Interviewer: An arginine sits partway along a helix of the target, large ribosomal subunit protein uL29 from Planctomycetota, with acidic residues for neighbors. The binder facing it is an antibody Fv, numbered sequentially along each chain.
Target: MTPAEVKKLSIEDLRAEATRLRRDIFELRCRTTSDKIPDNSRIGKSRKDLARVLTEQTARRAATKTAATAAKN
Starting Fv, heavy then light chain: VH: DVKLVESGGGLVKLGGSLKLSCAASGFNFESYDMSWVRQTPEKRLELVAVIYGHSGLTYYPDTVKGRFTISRDNAQNTLYLQMSSLKSEDTALYYCARTSVLHSYAIDYWGQGTTLTVSS VL: DVVMTQTPLSLPVSLGDQASISCRSSQSMLNSDDYTFLHWYLQKPGQSPKLLIYKISNRFSGVPDRFSGSGSGTDFTLKISRVEAEDLGVYFCSQVVGDDTTFGGGTKLEIK

This is the structural model for those sequences.
């Protein structure tokens, strides 16, 4: 998922996607330990998507704080 | 343009096996979650299987668990459904489906479907 | 298991009428431990289903504004303000809960 696509998600969608990506990374790590799927590239791709989602969540929290400060001033 | 084209349907005996294919184009296939959804002769829609994008993890409802296997070939942009131990209630029109987080995990594109008929 | 109940099963209308289709879920979206989402699809005669409304009230690309969705908890409604001939077909609601998707039984919108 591109950064531009992530910016289109609702806060609800961002939370759902982060939850799913964390679960998927955990499951992939468990399967790698059991030698069922020795493919770290899938973990890496999922981590990149998770990082993009988390970055957008942080940016929105920061924008909310900036807007609240501006309205107060 | 997003295109999903199913193939491989046909007439199969009870307990038989069949593999469906779906050729995908017009999008970055490997980054999208894909699913199979079937429409029964009574026109009811039922999820059959899900395969997640980059992770490749799968989900099956209990009705098909252990009998059906969803898989994907990202190099060929192809989705598969391997079906075995077929029952009469598996008779349906099988759709290839793309889910999108941009639409809150809705199915935003469907193929035309391929028909499986399970005969006694 | 989630059960989605649609009413009515058949909705005869005249062109230009308002139409209202109801969808009820056995599992509340307000009480779910998983993220849940409600969607609407239209299957026109002889065609595949197509996404109409996602996440209760958002129109998919190309869907006219005469379509609107509403609801919360277990009760959801699709409204068509002025039915046109191209709107005829079967409407399905669905609920996504975690990994699973459950569809309603469908509502056939047809000419009186």
């Amino acid at each position: 998922m591109t950064p531009a696509e992530v910016k289109k998600l609702s806060i609800e969608d961002l939370r759902a996607e982060a939850t799913r990506l964390r679960r998927d990374i955990f499951e992939l790590r468990c399967r790698t330990t059991s030698d069922k799927i020795p493919d770290n590239s899938r973990i890496g791709k999922s981590r990149k998507d998770l990082a993009r989602v988390l970055t957008e969540q942080t940016a929105r929290r920061a924008a909310t704080k900036t807007a609240a400060t501006a309205a107060k001033n | 343009d997003v295109k999903l084209v199913e193939s491989g349907g046909g007439l199969v005996k009870l307990g038989g096996s069949l593999k469906l294919s779906c050729a995908a184009s017009g999008f970055n296939f490997e980054s999208y979650d894909m699913s199979w959804v079937r429409q029964t002769p009574e026109k009811r829609l039922e999820l059959v299987a899900v395969i997640y994008g980059h992770s490749g993890l799968t989900y099956y409802p209990d009705t098909v668990k252990g009998r059906f296997t969803i898989s994907r070939d990202n190099a060929q942009n192809t989705l598969y459904l391997q079906m075995s131990s077929l029952k009469s209630e598996d008779t349906a029109l099988y759709y290839c489906a793309r889910t999108s987080v941009l639409h809150s995990y809705a199915i935003d594109y469907w193929g035309q479907g391929t028909t499986l008929t399970v005969s006694s | 298991d989630v059960v989605m109940t649609q009413t009515p099963l058949s909705l005869p209308v005249s062109l230009g009428d308002q139409a209202s289709i109801s969808c009820r879920s056995s599992q509340s979206m307000l009480n779910s431990d998983d993220y849940t989402f409600l969607h609407w699809y239209l299957q026109k005669p002889g065609q595949s289903p197509k996404l109409l409304i996602y996440k209760i009230s958002n129109r998919f690309s190309g869907v006219p504004d005469r379509f609107s969705g509403s609801g919360s908890g277990t009760d959801f409604t699709l409204k068509i303000s002025r039915v046109e001939a191209e709107d005829l077909g079967v409407y399905f609601c669905s609920q996504v809960v975690g990994d699973d998707t459950t569809f309603g039984g469908g509502t056939k919108l047809e000419i009186k």
What meets that arginine?

Designer: Two heavy-chain residues do: H:Asp33 forms a salt bridge with the target's Arg20, and H:Tyr52 packs against it. Around them, H:Leu57 covers target Asp24, Glu27, Leu28 and Arg31, H:Tyr105 reaches Ala16 and Glu17, and the light chain adds L:Tyr35, L:Phe37, L:Lys55 and L:Asp99. All of this, like every effect on binding described here, comes out of a structure prediction model; none of it has been measured in a laboratory.

Interviewer: Take the first candidate, H:Y52M, in CDR-H2. How does it fare?

Designer: H:Y52M is neither favored nor disfavored by the calculation, so the working design stays as it is. Tyrosine packs on the target's Arg20; methionine only grazes Arg20, Arg23 and Asp24. The ring's packing therefore seems to contribute little by itself.

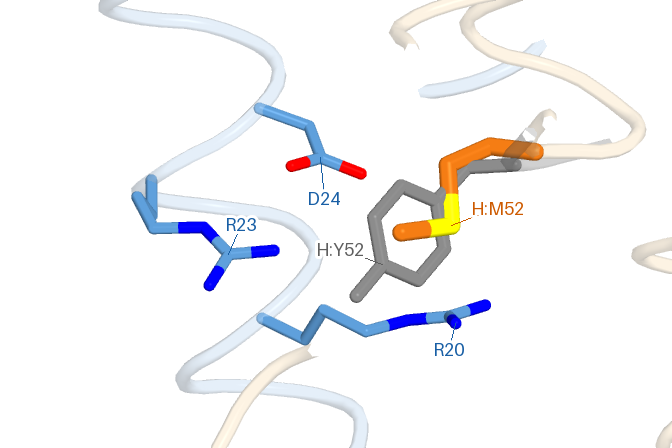
H:Y52M near the target's Arg20, Arg23 and Asp24, with the old side chain in gray, the new one in orange and target residues in blue. Each close-up shows one of several predicted models, with close polar atoms joined by dashes; the discussion ignores those that don't recur across predictions.

Interviewer: Next is L:Y35L, in CDR-L1. What does losing the aromatic ring do?

Designer: The calculation calls L:Y35L a tie, and the working design keeps its tyrosine. Tyrosine lies against the target's Arg15 and Ala16, while leucine covers both and also Glu12. One greasy side chain appears to stand in for another here.

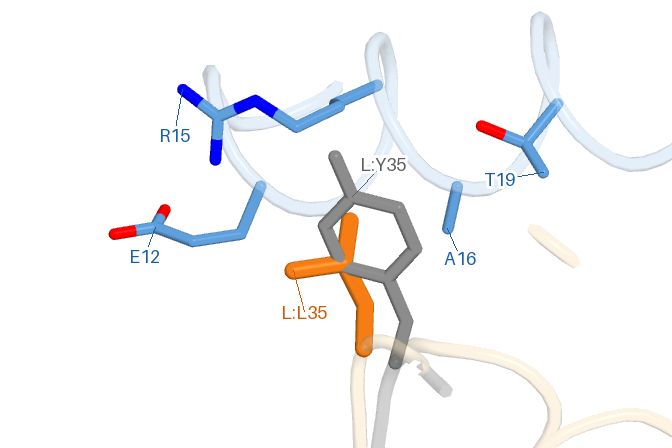
L:Y35L beside the target's Glu12, Arg15, Ala16 and Thr19.

Interviewer: H:S55T, in CDR-H2, adds a single methyl group. Does that matter?

Designer: H:S55T is strongly disfavored by the calculation and is not carried forward. Serine both packs on the target's Asp24 and hydrogen-bonds to it. Threonine still packs there, and on Leu28, but the hydrogen bond is gone. Threonine has a hydroxyl too, so the likely problem is its extra bulk.

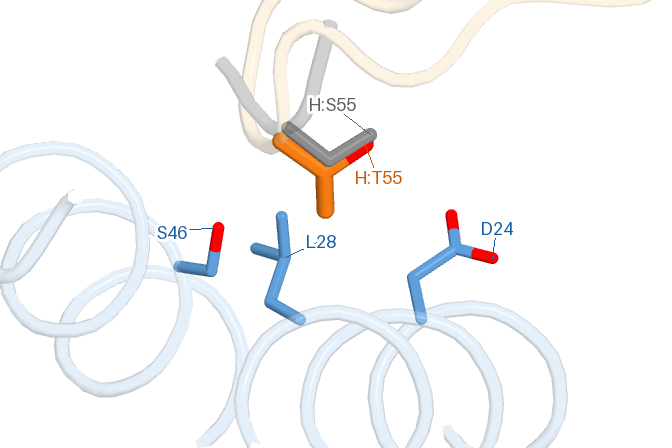
H:S55T near the target's Asp24, Leu28 and Ser46.

Interviewer: The next candidate pairs two substitutions, H:L57W in CDR-H2 and L:F37M in CDR-L1. What happens?

Designer: H:L57W/L:F37M is strongly disfavored, and the working design is unchanged. H:Leu57 packs on the target's Asp24, Glu27, Leu28 and Arg31, and L:Phe37 on Ala16. With both replaced, the model offers no placement it trusts. Tryptophan may be too large for leucine's place, but the pair cannot show which substitution does the harm.

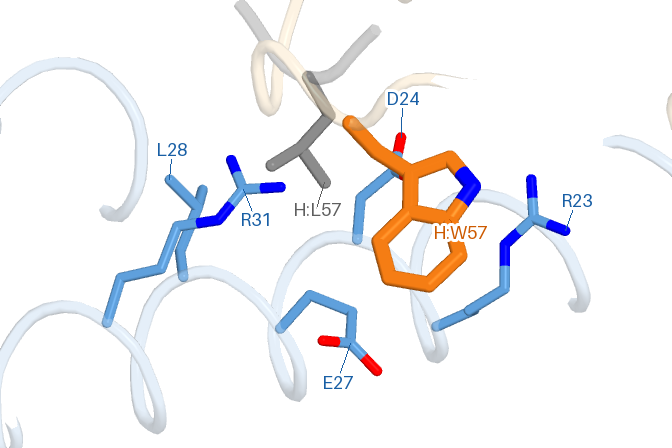
H:L57W, from the paired candidate, near the target's Arg23, Asp24, Glu27, Leu28 and Arg31.

Interviewer: Back to CDR-L1, with an acid this time: L:Y35E?

Designer: L:Y35E is disfavored by a wide margin, so tyrosine remains. Its packing on the target's Arg15 and Ala16 gives way to a prediction too uncertain to read. Negative charge close to the target's Glu12 could be the cause, although Arg15 is also nearby, so the contacts leave this open.

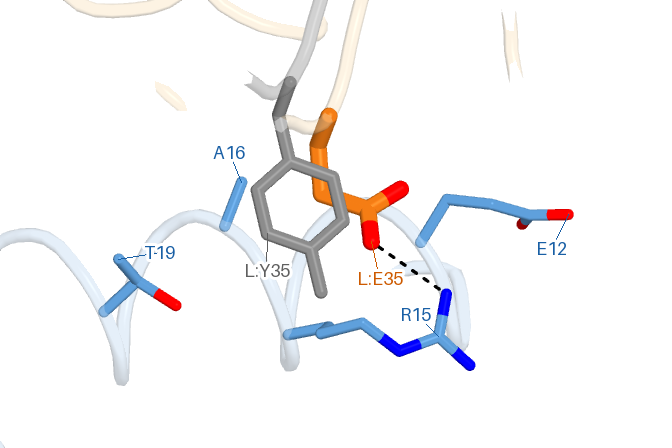
L:Y35E near the target's Glu12, Arg15, Ala16 and Thr19.

Interviewer: Now another pair, H:H54D in CDR-H2 with H:L102Y in CDR-H3. Where does that land?

Designer: H:H54D/H:L102Y is disfavored, though less severely than some candidates, and is set aside. H:His54 packs on the target's Lys45 and H:Leu102 on its Glu5. In the candidate the whole pose moves: H:Asp54 barely reaches Arg22, and H:Tyr102 rests on Leu54. The salt bridge from H:Asp33 to Arg20 is lost, as is the packing of H:Val101 on Met1 and of H:Tyr105 on Ala16. The shift probably explains the result, but not which substitution causes it.

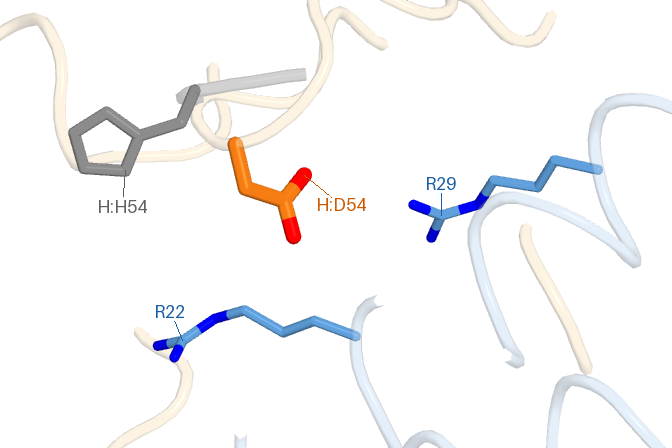
H:H54D, from the paired candidate, near the target's Arg22 and Arg29, with the old binder laid onto the new pose.

Interviewer: L:Y35S leaves very little side chain at that CDR-L1 position. What then?

Designer: By the calculation, L:Y35S is level with the working design, which stays put. Serine makes no lasting contact with the target, whereas tyrosine touches Arg15 and Ala16. Tyrosine's packing there looks dispensable, probably because the rest of the interface carries the load.

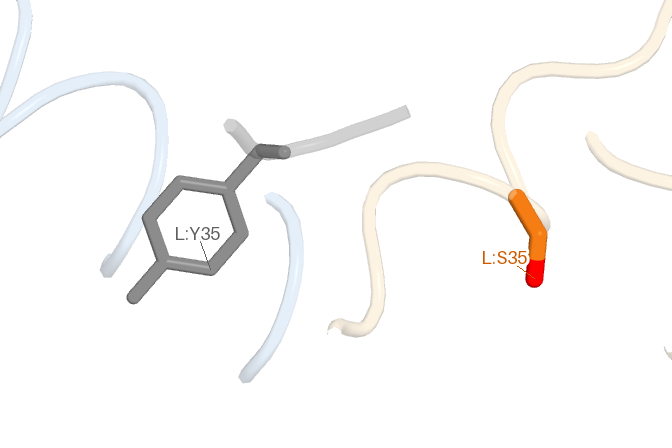
L:Y35S with the old binder laid onto the new pose, where no target residue lies close enough to be drawn.

Interviewer: H:D33E, in CDR-H1, keeps the negative charge and lengthens the side chain. Is that tolerated?

Designer: It is not: H:D33E is strongly disfavored, and aspartate stays in the working design. H:Asp33 makes the salt bridge with the target's Arg20, but with glutamate the model settles on no reliable arrangement. Since the charge is the same, the added length is the likely trouble.

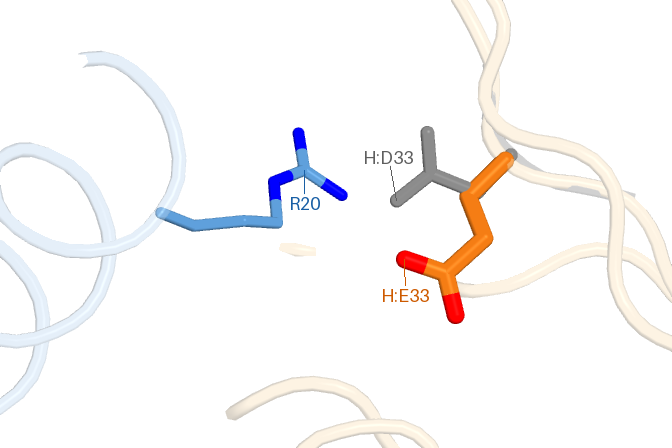
H:D33E near the target's Arg20, with the variant laid onto the earlier design's pose.

Interviewer: What about the largest aromatic at the CDR-L1 position, L:Y35W?

Designer: L:Y35W is favored by the calculation and becomes the working design. Tyrosine packs on the target's Arg15 and Ala16; tryptophan keeps Ala16, gives up Arg15 and extends to Thr19 and Arg20. Its larger aromatic surface plausibly helps. Elsewhere, H:His54 gains a hydrogen bond to Asp49.

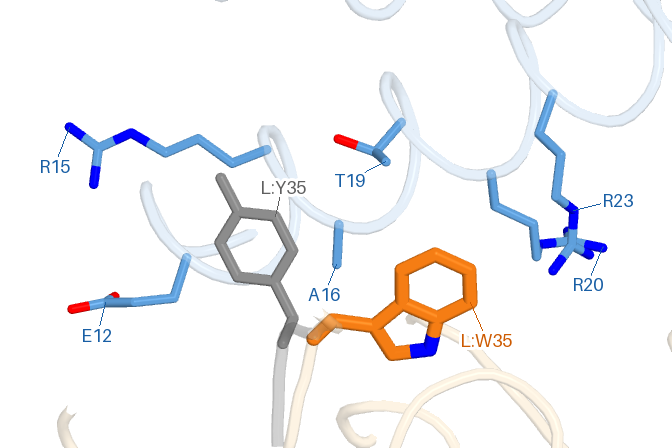
L:Y35W among the target's Glu12, Arg15, Ala16, Thr19, Arg20 and Arg23.

Interviewer: With tryptophan in place, how does H:S55T look on this new background?

Designer: H:S55T is again strongly disfavored, and the working design keeps serine. The hydrogen bond to the target's Asp24 disappears once more, while packing on Asp24 and a backbone hydrogen bond to Arg42 persist. H:Tyr105 gains packing on Arg20, but the salt bridge from H:Glu30 to Lys45, the hydrogen bond from H:His54 to Asp49 and the packing of L:Phe37 on Glu12 all go. Threonine's bulk remains the simplest explanation.

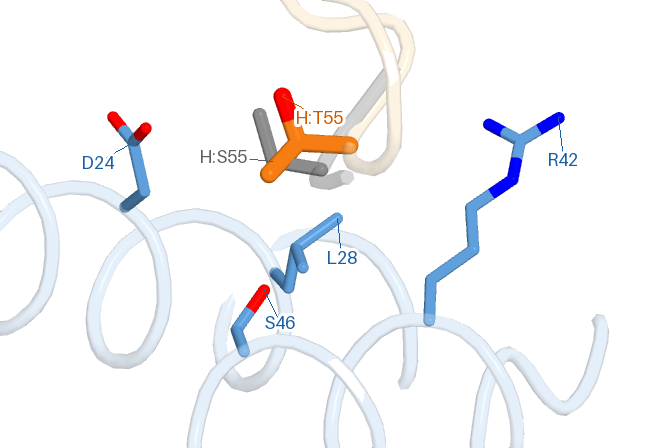
H:S55T on the tryptophan-bearing design, near the target's Asp24, Leu28, Arg42 and Ser46.

Interviewer: H:Y105V, in CDR-H3, swaps a large polar aromatic for a small greasy residue. The result?

Designer: H:Y105V is heavily disfavored and goes no further. The tyrosine packs on the target's Ala16 and hydrogen-bonds to both the backbone and the side chain of Glu17. Valine's side chain can form no hydrogen bonds and covers less surface, which fits the loss of any dependable predicted pose.

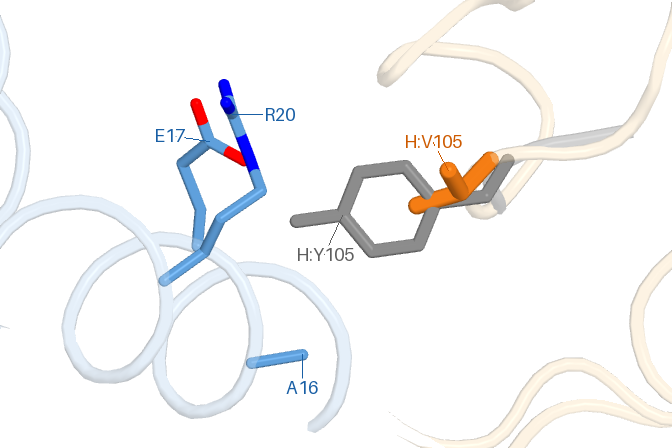
H:Y105V near the target's Ala16, Glu17 and Arg20.

Interviewer: Two neighbors in CDR-H2 change together next, H:H54Y and H:S55E. What does the calculation say?

Designer: H:H54Y/H:S55E is strongly disfavored, leaving the working design alone. H:His54 hydrogen-bonds to the target's Asp49, and H:Ser55 to Asp24, with a backbone hydrogen bond to Arg42. Neither new residue receives a confident placement. An acid facing Asp24 should be repelled, which may contribute, but the two effects cannot be separated.

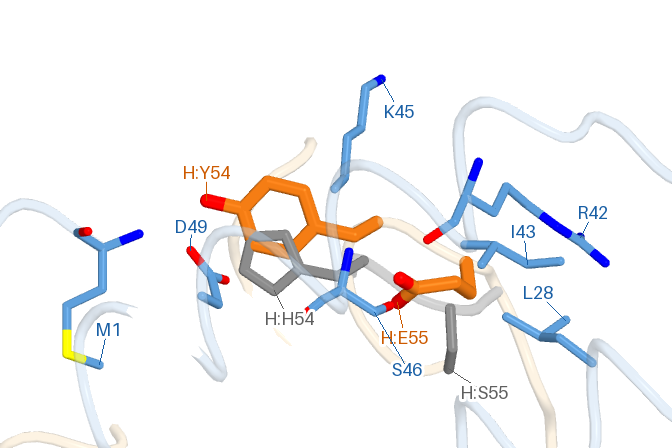
H:H54Y/H:S55E, laid onto the earlier design's pose, near the target's Met1, Leu28, Arg42, Ile43, Lys45, Ser46 and Asp49.

Interviewer: Another CDR-H2 pair: H:Y52H with H:G56A. How does it compare?

Designer: H:Y52H/H:G56A is favored, and it replaces the working design. H:Tyr52 only packs on the target's Arg20; H:His52 packs there and hydrogen-bonds to Arg20 and Asp24. H:Gly56 scarcely meets Arg42, while H:Ala56 packs on it. The new polar contacts may help, though credit can't be divided between the two. There is also some trading: H:His54 loses its hydrogen bond to Asp49, and L:Asp34 takes over from L:Asp99 as the salt-bridge partner of Arg23.

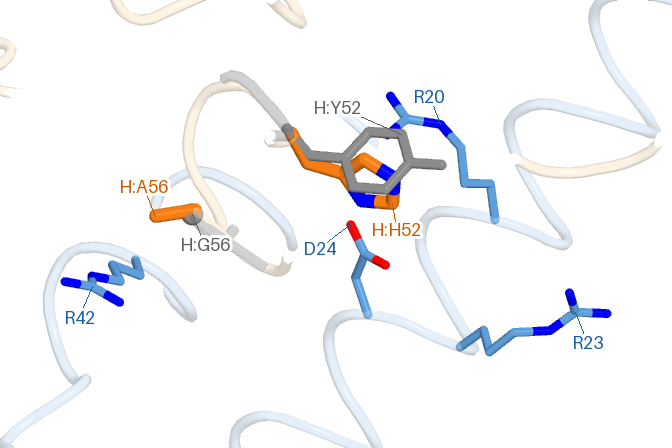
H:Y52H/H:G56A near the target's Arg20, Arg23, Asp24 and Arg42.

Interviewer: H:S55D puts an acid at position 55 on its own. What follows?

Designer: H:S55D is strongly disfavored, so serine stays. The aspartate loses both the packing and the hydrogen bond serine makes with the target's Asp24, and merely brushes Arg42. Repulsion between two acids is a reasonable explanation. H:Ala56 also comes away from Arg42 and L:Phe37 from Glu12, while L:Lys55 gains a salt bridge with Glu12.

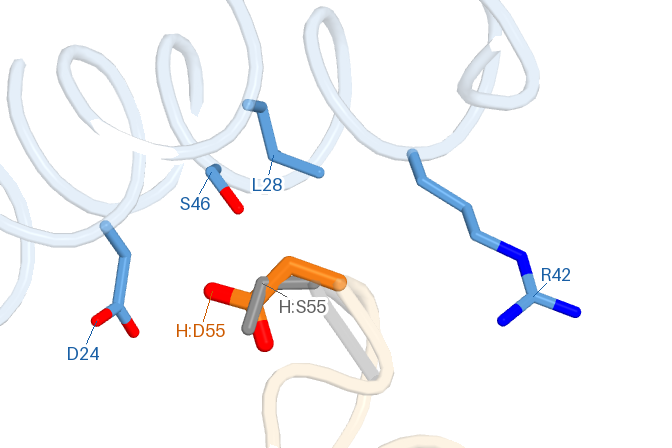
H:S55D near the target's Asp24, Leu28, Arg42 and Ser46.

Interviewer: And H:S104G, which strips a CDR-H3 side chain down to hydrogen?

Designer: The calculation sees no real difference with H:S104G, and the working design is retained. Serine's hydrogen bond to the target's Asp13 vanishes, and glycine holds no steady contact. H:Leu102 picks up packing on Leu9, while L:Lys55 drops its hydrogen bond to Ser10. That bond to Asp13 seems to add little.

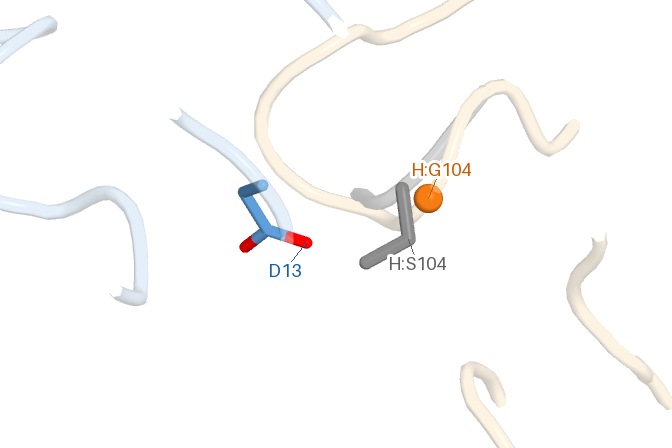
H:S104G near the target's Asp13.

Interviewer: Which design stands at the end?

Designer: The one carrying L:Y35W and H:Y52H/H:G56A. It is favored over the starting Fv, and its predicted interface is held with moderate confidence.
Final Fv, heavy then light chain: VH: DVKLVESGGGLVKLGGSLKLSCAASGFNFESYDMSWVRQTPEKRLELVAVIHGHSALTYYPDTVKGRFTISRDNAQNTLYLQMSSLKSEDTALYYCARTSVLHSYAIDYWGQGTTLTVSS VL: DVVMTQTPLSLPVSLGDQASISCRSSQSMLNSDDWTFLHWYLQKPGQSPKLLIYKISNRFSGVPDRFSGSGSGTDFTLKISRVEAEDLGVYFCSQVVGDDTTFGGGTKLEIK

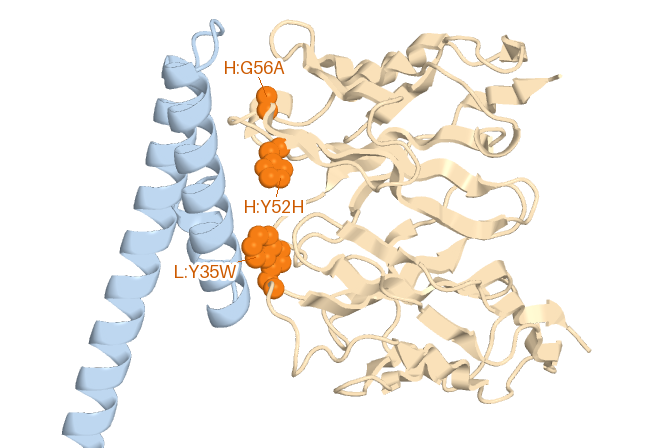
The whole final complex, with the target in pale blue, the binder in pale orange and the side chains that differ from the start as orange spheres.

Interviewer: So what does this target want from a binder?

Designer: The predictions favor a compact, polar heavy-chain center. Position H:55 wants serine, small enough to pack on the target's Asp24 and hydrogen-bond to it; threonine fails on two backgrounds, and aspartate fails alone. At H:33, aspartate suits Arg20 and the longer glutamate does not. H:105 needs tyrosine rather than valine, combining aromatic surface with hydrogen bonds to Glu17.

On the light chain, L:35 favors tryptophan over Ala16, Thr19 and Arg20. Leucine and serine merely match tyrosine there, and glutamate is to be avoided. Histidine at H:52 and alanine at H:56 are favored as a pair, with their separate shares unknown. H:104 is forgiving, at least toward glycine.

More doubt surrounds H:54, H:57, H:102 and L:37, where the disfavored substitutions arrive only in combinations. Keeping histidine, leucine, leucine and phenylalanine there is the cautious choice. Above all, the calculation warns against placing new acids opposite Asp24, and against assuming that a similar side chain will fit.